Nanobody replacements against a Vibrionaceae helix-turn-helix protein

The target, a helix-turn-helix protein from Vibrionaceae or possibly one domain of it: MDYGKRLKAIRLEEGLSQSEFSQLTDIPTGTIQNYEQGKRTLNEENLSKITSNSRIFKYTLWLVTGKTAYESGQICPAYSTQEKCGLDVPQDAKRA

The starting nanobody: EVQLVESGGGLVQAGGSLRLSCVASGITISNKFMAWYRQPPGNERDWVATILPYGPLAADSVKGRFTVSRDNAKNTLYLQMNSLEPEDTATYYCWDVLHDIWGQGTLVTVSS

The two are predicted to dock like this:
């Protein structure tokens, strides 16, 4: 599931363990694990907890749409991080 | 039944303005992640703007011209489009992001 892989990429880009991400977002670690494995569907309540965090907010648009908006401060994880999580990346980015 | 119904599209001259509406029924849109997409003739749907519980975001190409908002009392999402250009010609859709529910779309045609 794209949301689970995207969530993992955000966590890894920030250098956080699942336990640290759990503490940051106030979501149980087991729930984070299930999201990242695609075993549980993300709901609005937990999406809001994740995306309203000041450290994570900058990835919100990418998490939910796959888009970025750099003029609005909305970015994505590094493409190398996305690749580690099994996400497709632009071909030009692989040459960097 | 859950429905999203867009309206407010039409023919407008370049430089003009339109406000699109998306009325939701069967769900409450407060605190939902909602978005506007558009599909230009002969092209794929493309992202326009997203509204979060804590505020709106717009694509760089429309930032400063388009503003998304919501009225929770009317259960309605809005897209205010200013300084319209022929390249904005498209069918505009609203979208409930997490539940993958789309409206039927409303056509906007911008003439020069």
């Amino acid at each position: 599931m794209d949301y689970g892989k995207r969530l993992k990429a955000i966590r890894l880009e920030e250098g956080l363990s699942q336990s640290e991400f759990s503490q940051l977002t106030d979501i149980p670690t087991g729930t984070i694990q299930n999201y990242e494995q695609g075993k549980r569907t993300l709901n609005e309540e937990n999406l809001s907890k994740i995306t309203s965090n000041s450290r994570i907010f900058k990835y919100t648009l990418w998490l939910v749409t796959g888009k970025t908006a750099y003029e609005s401060g909305q970015i994505c994880p590094a493409y190398s991080t996305q690749e580690k999580c099994g996400l497709d990346v632009p071909q030009d980015a692989k040459r960097a | 039944e859950v429905q999203l119904v867009e309206s407010g599209g039409g023919l407008v001259q370049a430089g003009g303005s339109l406000r699109l509406s998306c009325v939701a029924s069967g769900i409450t849109i407060s605190n939902k992640f909602m978005a506007w997409y558009r599909q230009p003739p002969g092209n794929e749907r493309d992202w326009v703007a997203t509204i979060l519980p804590y505020g709106p975001l717009a694509a760089d190409s429309v930032k400063g011209r388009f503003t998304v908002s919501r009225d929770n009392a009317k259960n309605t999402l809005y897209l205010q489009m200013n300084s319209l250009e022929p390249e904005d010609t498209a069918t505009y859709y609203c979208w409930d992001v997490l539940h993958d529910i789309w409206g039927q779309g409303t056509l906007v045609t911008v003439s020069s």

The site is largely helical. The target's Leu47, Phe57, Leu61 and Val64 offer hydrophobic surface, interspersed with polar Ser48, Thr51 and Ser52, and with acidic Glu44 close by. Tyr3 contributes from near the N-terminus, and a loop carrying Glu71, Ser72 and Gln74 extends the surface. The nanobody meets this site with all three CDRs and part of its framework. Numbering is sequential along each chain, not by an antibody scheme.

All structures and binding outcomes here are computational estimates, and none has been measured. Each variant is compared with the baseline, the best design up to that point.

1. F33Y adds a hydroxyl to a CDR1 ring that rests against the target's Leu47, Ser48 and Val64. The variant is expected to be a weaker binder and is set aside. It has no reliable modelled pose, but a polar group would plausibly be costly to bury beside those aliphatic side chains.

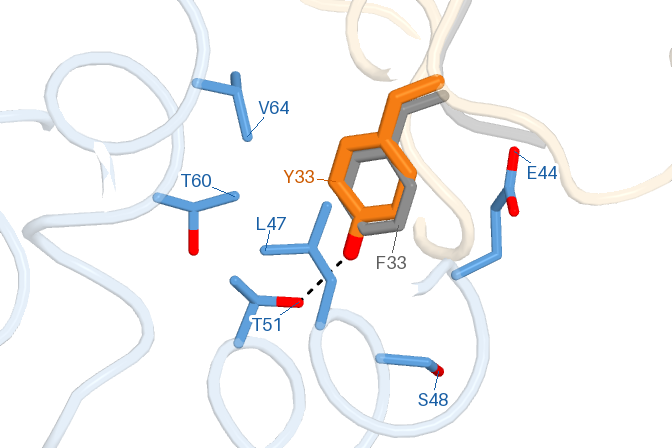
F33Y, with the old side chain in gray, the new one in orange and target residues, including Leu47, Ser48 and Val64, in blue. Throughout, dashed lines are the polar contacts of just the one model drawn; a bond that most other predictions lack is treated as absent in the text.

2. A58T+L98K changes a CDR2 alanine that grazes the target's Ala69 and Ser72, and a CDR3 leucine packed against its Tyr3, Asn43, Glu44 and Leu47. The result is a large predicted loss, with no dependable placement of the nanobody. Putting a charge into the leucine's niche is a reasonable suspect, although the two effects cannot be separated.

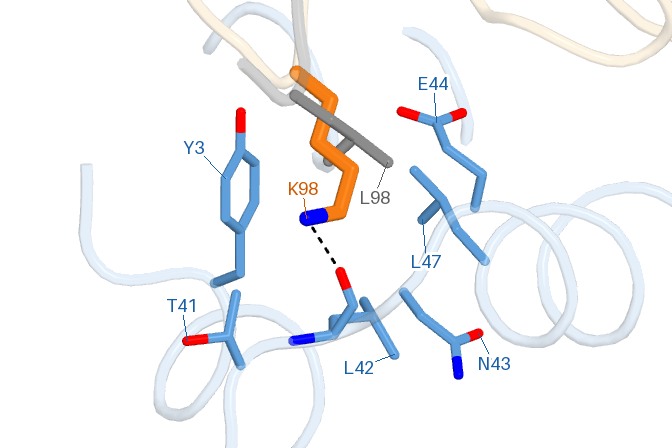
L98K among the target's Tyr3, Asn43, Glu44 and Leu47.

3. V97M lengthens a CDR3 side chain that lies on the target's Val64. A weaker binder is expected, so valine stays. The complex is too uncertain to read contacts from. Methionine is hydrophobic but flexible, and may lack the local order that a β-branched residue supplies.

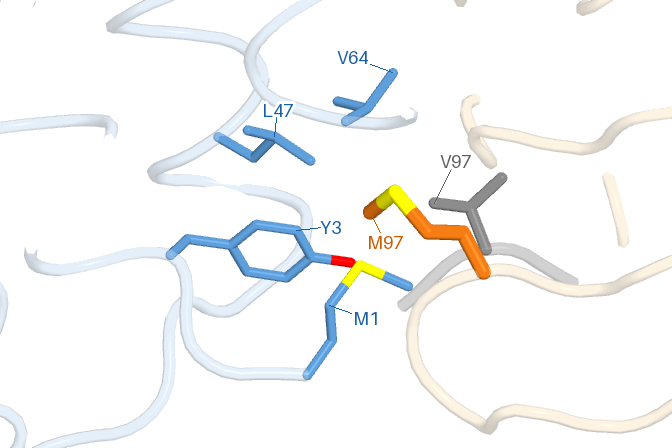
V97M near the target's Met1, Tyr3, Leu47 and Val64.

4. T50P replaces a CDR2 threonine in glancing contact with the target's Leu61 and Thr65. This is a predicted loss, and no convincing pose emerges. Proline removes a backbone NH and restricts the chain, so it may disturb the strand leading into the CDR2 loop.

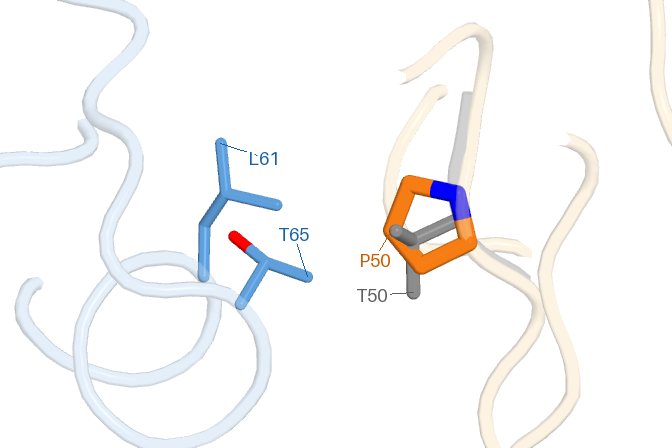
T50P beside the target's Leu61 and Thr65.

5. V97I adds one carbon to the valine that sits on the target's Val64. The variant is expected to be a stronger binder and becomes the baseline. Ile97 keeps that contact and makes a backbone hydrogen bond to the target's Tyr3, while the binder's Phe33 now packs against target Glu44. Unlike methionine, isoleucine adds bulk while retaining β-branching, which may seat the loop better.

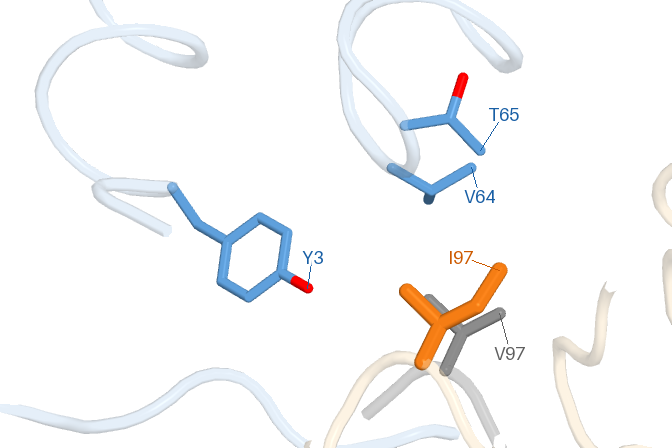
V97I with the target's Tyr3, Val64 and Thr65.

6. T50N+L98K alters the threonine that brushes the target's Leu61 and Thr65, together with the leucine lodged among its Tyr3, Asn43, Glu44 and Leu47. A much weaker binder is expected, and neither replacement is kept. Again the docking is uncertain. Lys98 has now appeared in two heavily penalized pairs, which is suggestive, but Asn50 could also be responsible here.

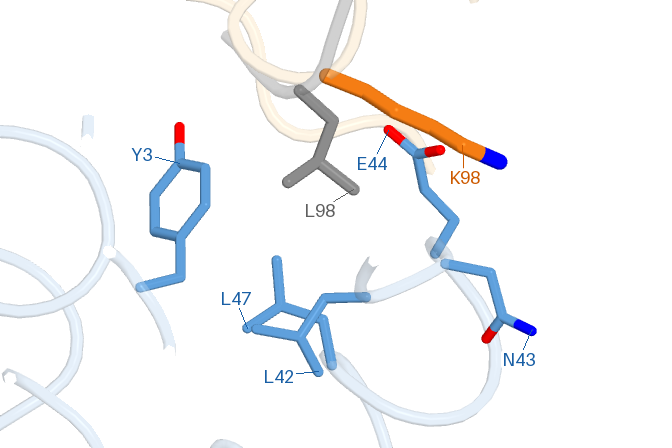
L98K, with the variant laid onto the earlier design's pose, near the target's Tyr3, Asn43, Glu44 and Leu47.

7. I97F puts an aromatic ring where isoleucine contacts the target's Val64 and bonds through the backbone to its Tyr3. It gives a predicted loss, leaving Ile97 in place. The ring reaches further, touching the target's Met1, Tyr3, Leu47 and Val64, but the hydrogen bond goes. Neighbors rearrange too: the binder's Phe33 trades target Glu44 and Ser48 for Thr51, and its Leu52 leaves target Phe57. The extra bulk seems to shift the surrounding interface, offsetting the wider contact.

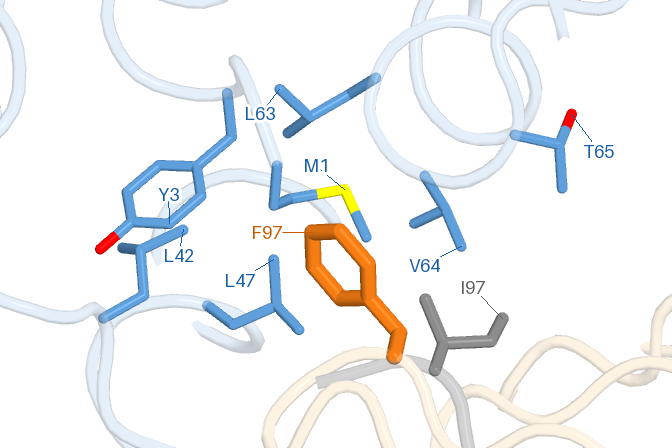
I97F among the target's Met1, Tyr3, Leu47 and Val64.

8. L57K introduces a charge at a CDR2 leucine that leans on the target's Gln74. The predicted loss is large, and the variant is dropped. There is no trustworthy pose to inspect, but the leucine probably shelters nonpolar surface where lysine would be poorly solvated.

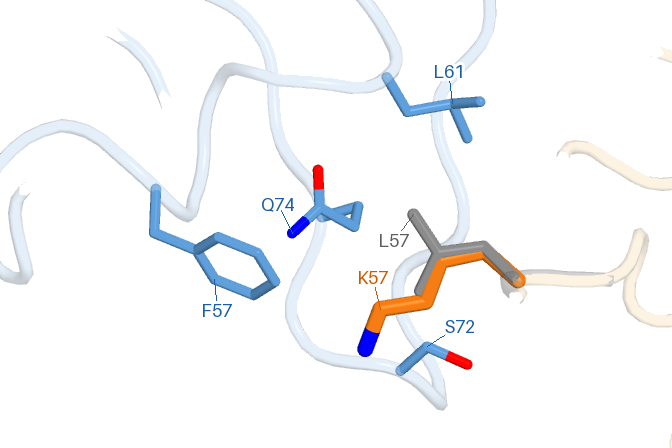
L57K, with the variant laid onto the earlier design's pose, near the target's Phe57, Leu61, Ser72 and Gln74.

9. K32R exchanges one basic residue for another in CDR1, where lysine forms a salt bridge with the target's Glu44. Predicted binding is essentially unchanged, and the baseline keeps lysine. Arg32 packs against Glu44 without the salt bridge, suggesting that this particular ion pair is not essential.

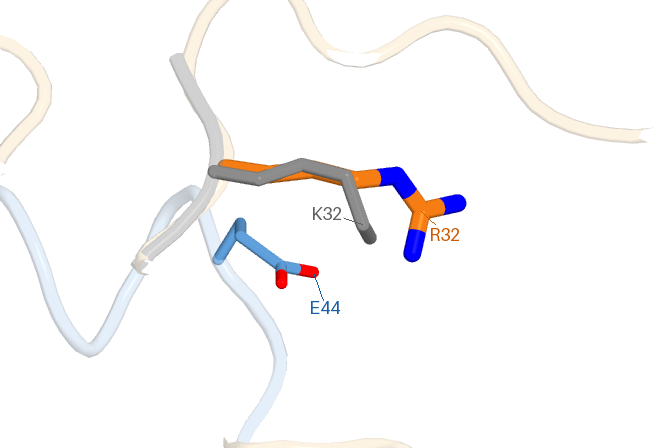
K32R next to the target's Glu44.

10. T50H places an imidazole where threonine lightly touches the target's Leu61 and Thr65. This variant is expected to be a far weaker binder and goes no further. It cannot be placed with confidence. Taken with proline, the result suggests that threonine's compact shape and ordinary backbone matter more than its sparse contacts imply.

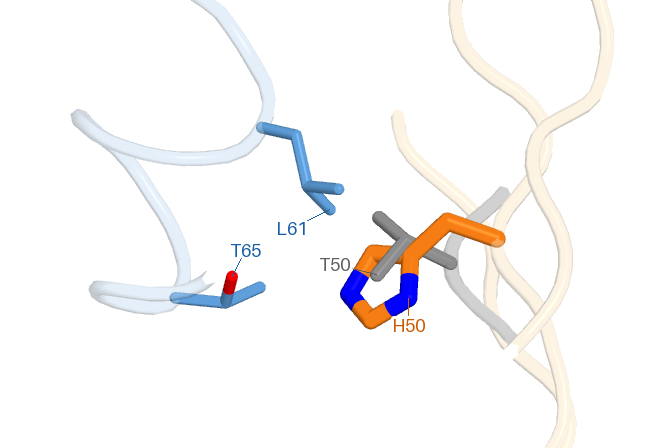
T50H facing the target's Leu61 and Thr65.

11. H99G removes a CDR3 side chain that only skims the target's Glu44. The outcome is a predicted gain, and Gly99 joins Ile97 in the baseline. The glycine makes no persistent contact with the target, so direct interactions do not explain this. Its backbone freedom may help the adjacent Ile97 and Leu98 settle.

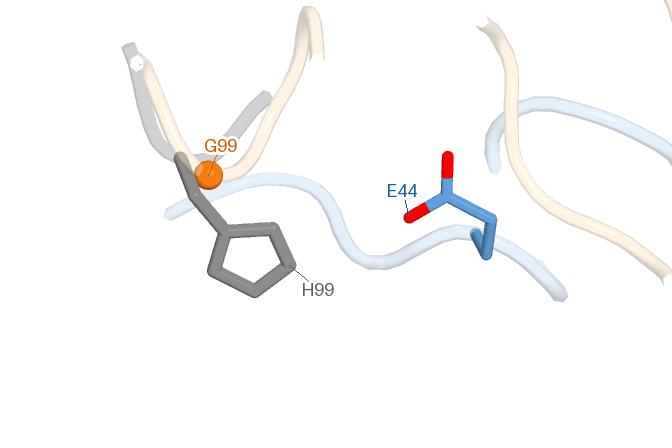
H99G near the target's Glu44.

12. L98R changes, this time alone, the leucine packed on the target's Tyr3, Asn43, Glu44 and Leu47. It is expected to be a weaker binder, and leucine is retained. Arg98 keeps most of that packing, hydrogen-bonds to the backbone of target Leu42 and forms a salt bridge with Glu44. However, Glu44 loses its salt bridge to the binder's Lys32 and its backbone hydrogen bond with Phe33. Arginine apparently competes with CDR1 for the same partner, while also giving up the packing on target Asn43.

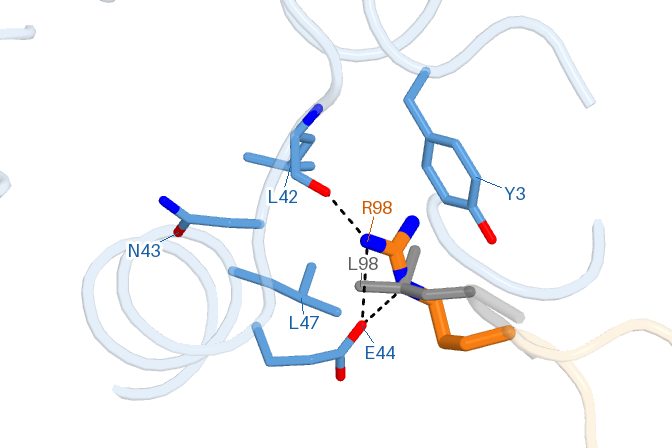
L98R with the target's Tyr3, Leu42, Asn43, Glu44 and Leu47.

13. T50W+Y54K replaces two CDR2 residues: the threonine near the target's Leu61 and Thr65, and a tyrosine that hydrogen-bonds to its Thr51 and packs on Thr51, Ser52 and Phe57. The pair brings a large predicted loss and is discarded. With no credible pose, either crowding at position 50 or removal of the ring at 54 could account for it.

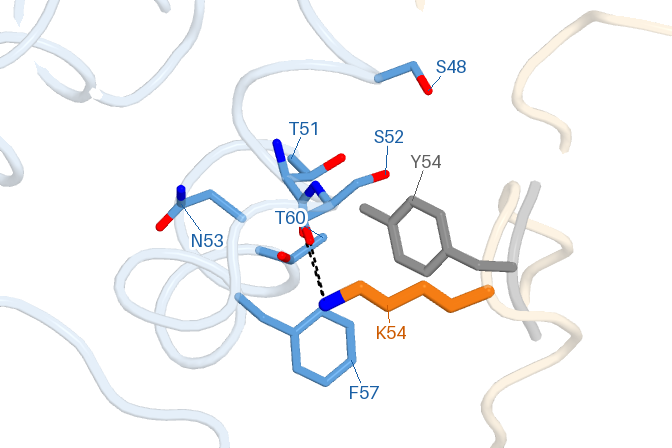
Y54K beside the target's Ser48, Thr51, Ser52 and Phe57.

14. P56A+A58Y changes a CDR2 proline with no steady target contact and the alanine that grazes the target's Ala69 and Ser72. This variant is expected to be a much stronger binder, and both replacements enter the baseline. Ala56 still makes no lasting contact, and Tyr58 touches the same residues just as lightly. Elsewhere, the binder's Tyr54 gains a hydrogen bond to the backbone of target Thr51, while Phe33 loses its packing on target Glu44 and Lys63 its bond to the backbone of target Glu71. These small shifts hardly explain the size of the gain. A better CDR2 conformation is possible, but neither replacement can be credited alone.

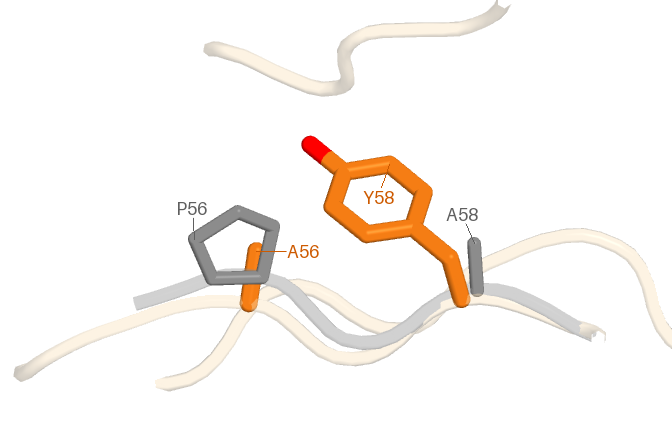
P56A+A58Y, with no target residue close enough to be drawn.

15. L98I moves the branch point of the leucine that contacts the target's Tyr3, Asn43, Glu44 and Leu47. A predicted loss follows, so the baseline stands. Ile98 holds Glu44 and Leu47 but loses Tyr3 and Asn43, although the binder's Phe33 regains its packing on Glu44. Since size and hydrophobicity are conserved, leucine's shape is probably what suits this niche.

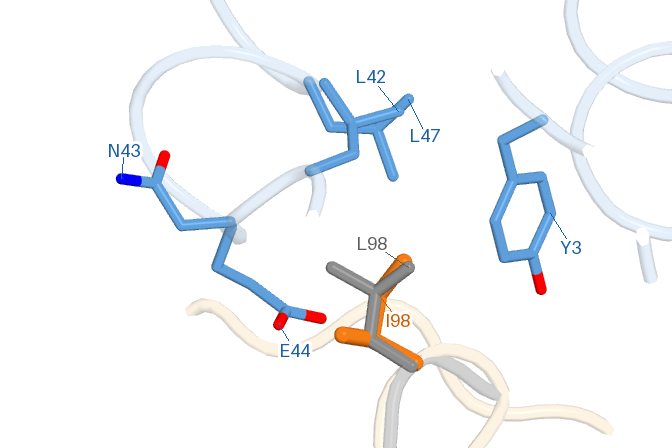
L98I among the target's Tyr3, Asn43, Glu44 and Leu47.

16. Y54I+I97M replaces the isoleucine on the target's Val64 and the tyrosine that now packs on its Ser48, Thr51, Ser52 and Phe57, hydrogen-bonding to Thr51 and Ser52. A far weaker binder is expected, and both original residues stay. No pose is well defined. Isoleucine cannot reproduce tyrosine's side-chain hydrogen bonding, but methionine at 97 was already unfavorable alone, so the cost cannot be assigned to position 54.

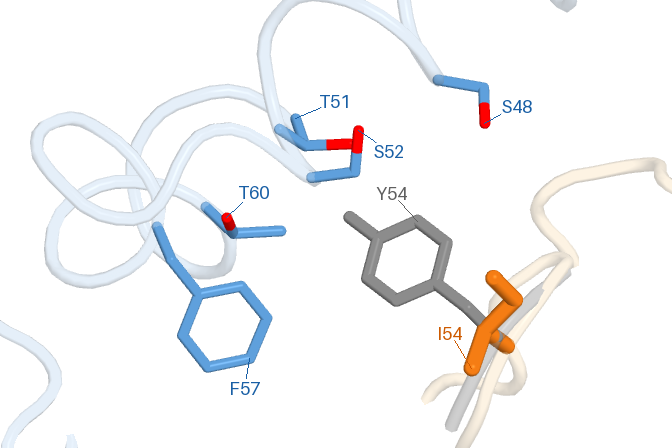
Y54I near the target's Ser48, Thr51, Ser52 and Phe57.

17. F33W+W95R enlarges the ring that packs on the target's Leu47 and Ser48 and makes a backbone hydrogen bond to its Glu44, and replaces a CDR3 tryptophan that brushes the target's Met1, Val64 and Thr65. The combination is a large predicted loss and is not adopted. Trp33 spreads across the target's Glu44, Leu47, Thr51, Thr60 and Val64 and hydrogen-bonds to Ser48, while Arg95 has no stable contact. The binder's Leu52 leaves target Phe57, and Tyr54 loses its bond to the backbone of target Thr51. The larger ring may displace CDR2, or removing Trp95 may weaken the support for the loops.

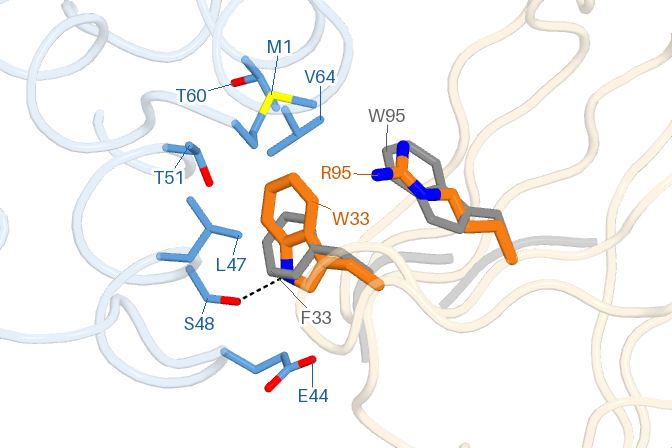
F33W+W95R with the target's Met1, Glu44, Leu47, Ser48, Thr51, Thr60 and Val64.

The best design overall is variant 14, carrying P56A+A58Y+V97I+H99G. It has a confidently modelled interface and is expected to be a much stronger binder than the starting nanobody.

Its sequence: EVQLVESGGGLVQAGGSLRLSCVASGITISNKFMAWYRQPPGNERDWVATILPYGALYADSVKGRFTVSRDNAKNTLYLQMNSLEPEDTATYYCWDILGDIWGQGTLVTVSS

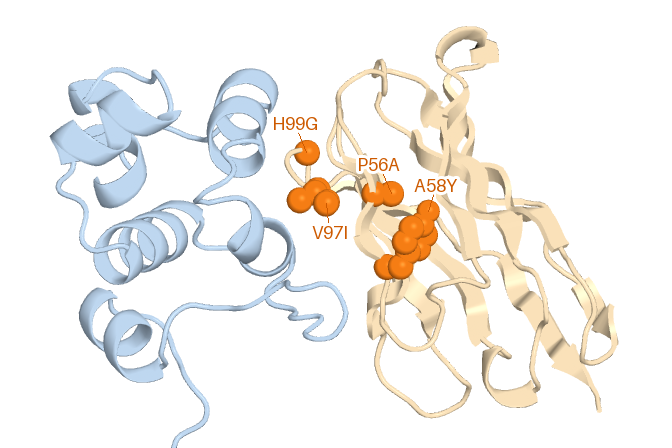
The final complex, with the target in pale blue, the binder in pale orange and side chains that differ from the start as orange spheres.

Against this target, the predictions favor closely fitted hydrophobic side chains at the center: Phe33 on the target's Leu47 and Ser48, β-branched Ile97 on its Val64, and Leu98 among its Tyr3, Asn43, Glu44 and Leu47. In CDR2 they favor Leu57 against the target's Leu61 and Gln74, and compact Thr50. Tyr54 combines packing with hydrogen bonds around the target's Thr51 and Ser52, although it is never replaced alone. The binder's Leu52 and framework Trp47 extend the packing but are untested, while either lysine or arginine serves at position 32 beside target Glu44.

Positions with little direct contact matter too, with glycine preferred at 99 and Ala56 with Tyr58 preferred as a pair. The predictions argue against positive charge at 57 or 98, a hydroxyl on the ring at 33, proline or histidine at 50, and methionine or phenylalanine at 97. Added contacts are a poor guide when they come at the expense of those that neighboring residues already make.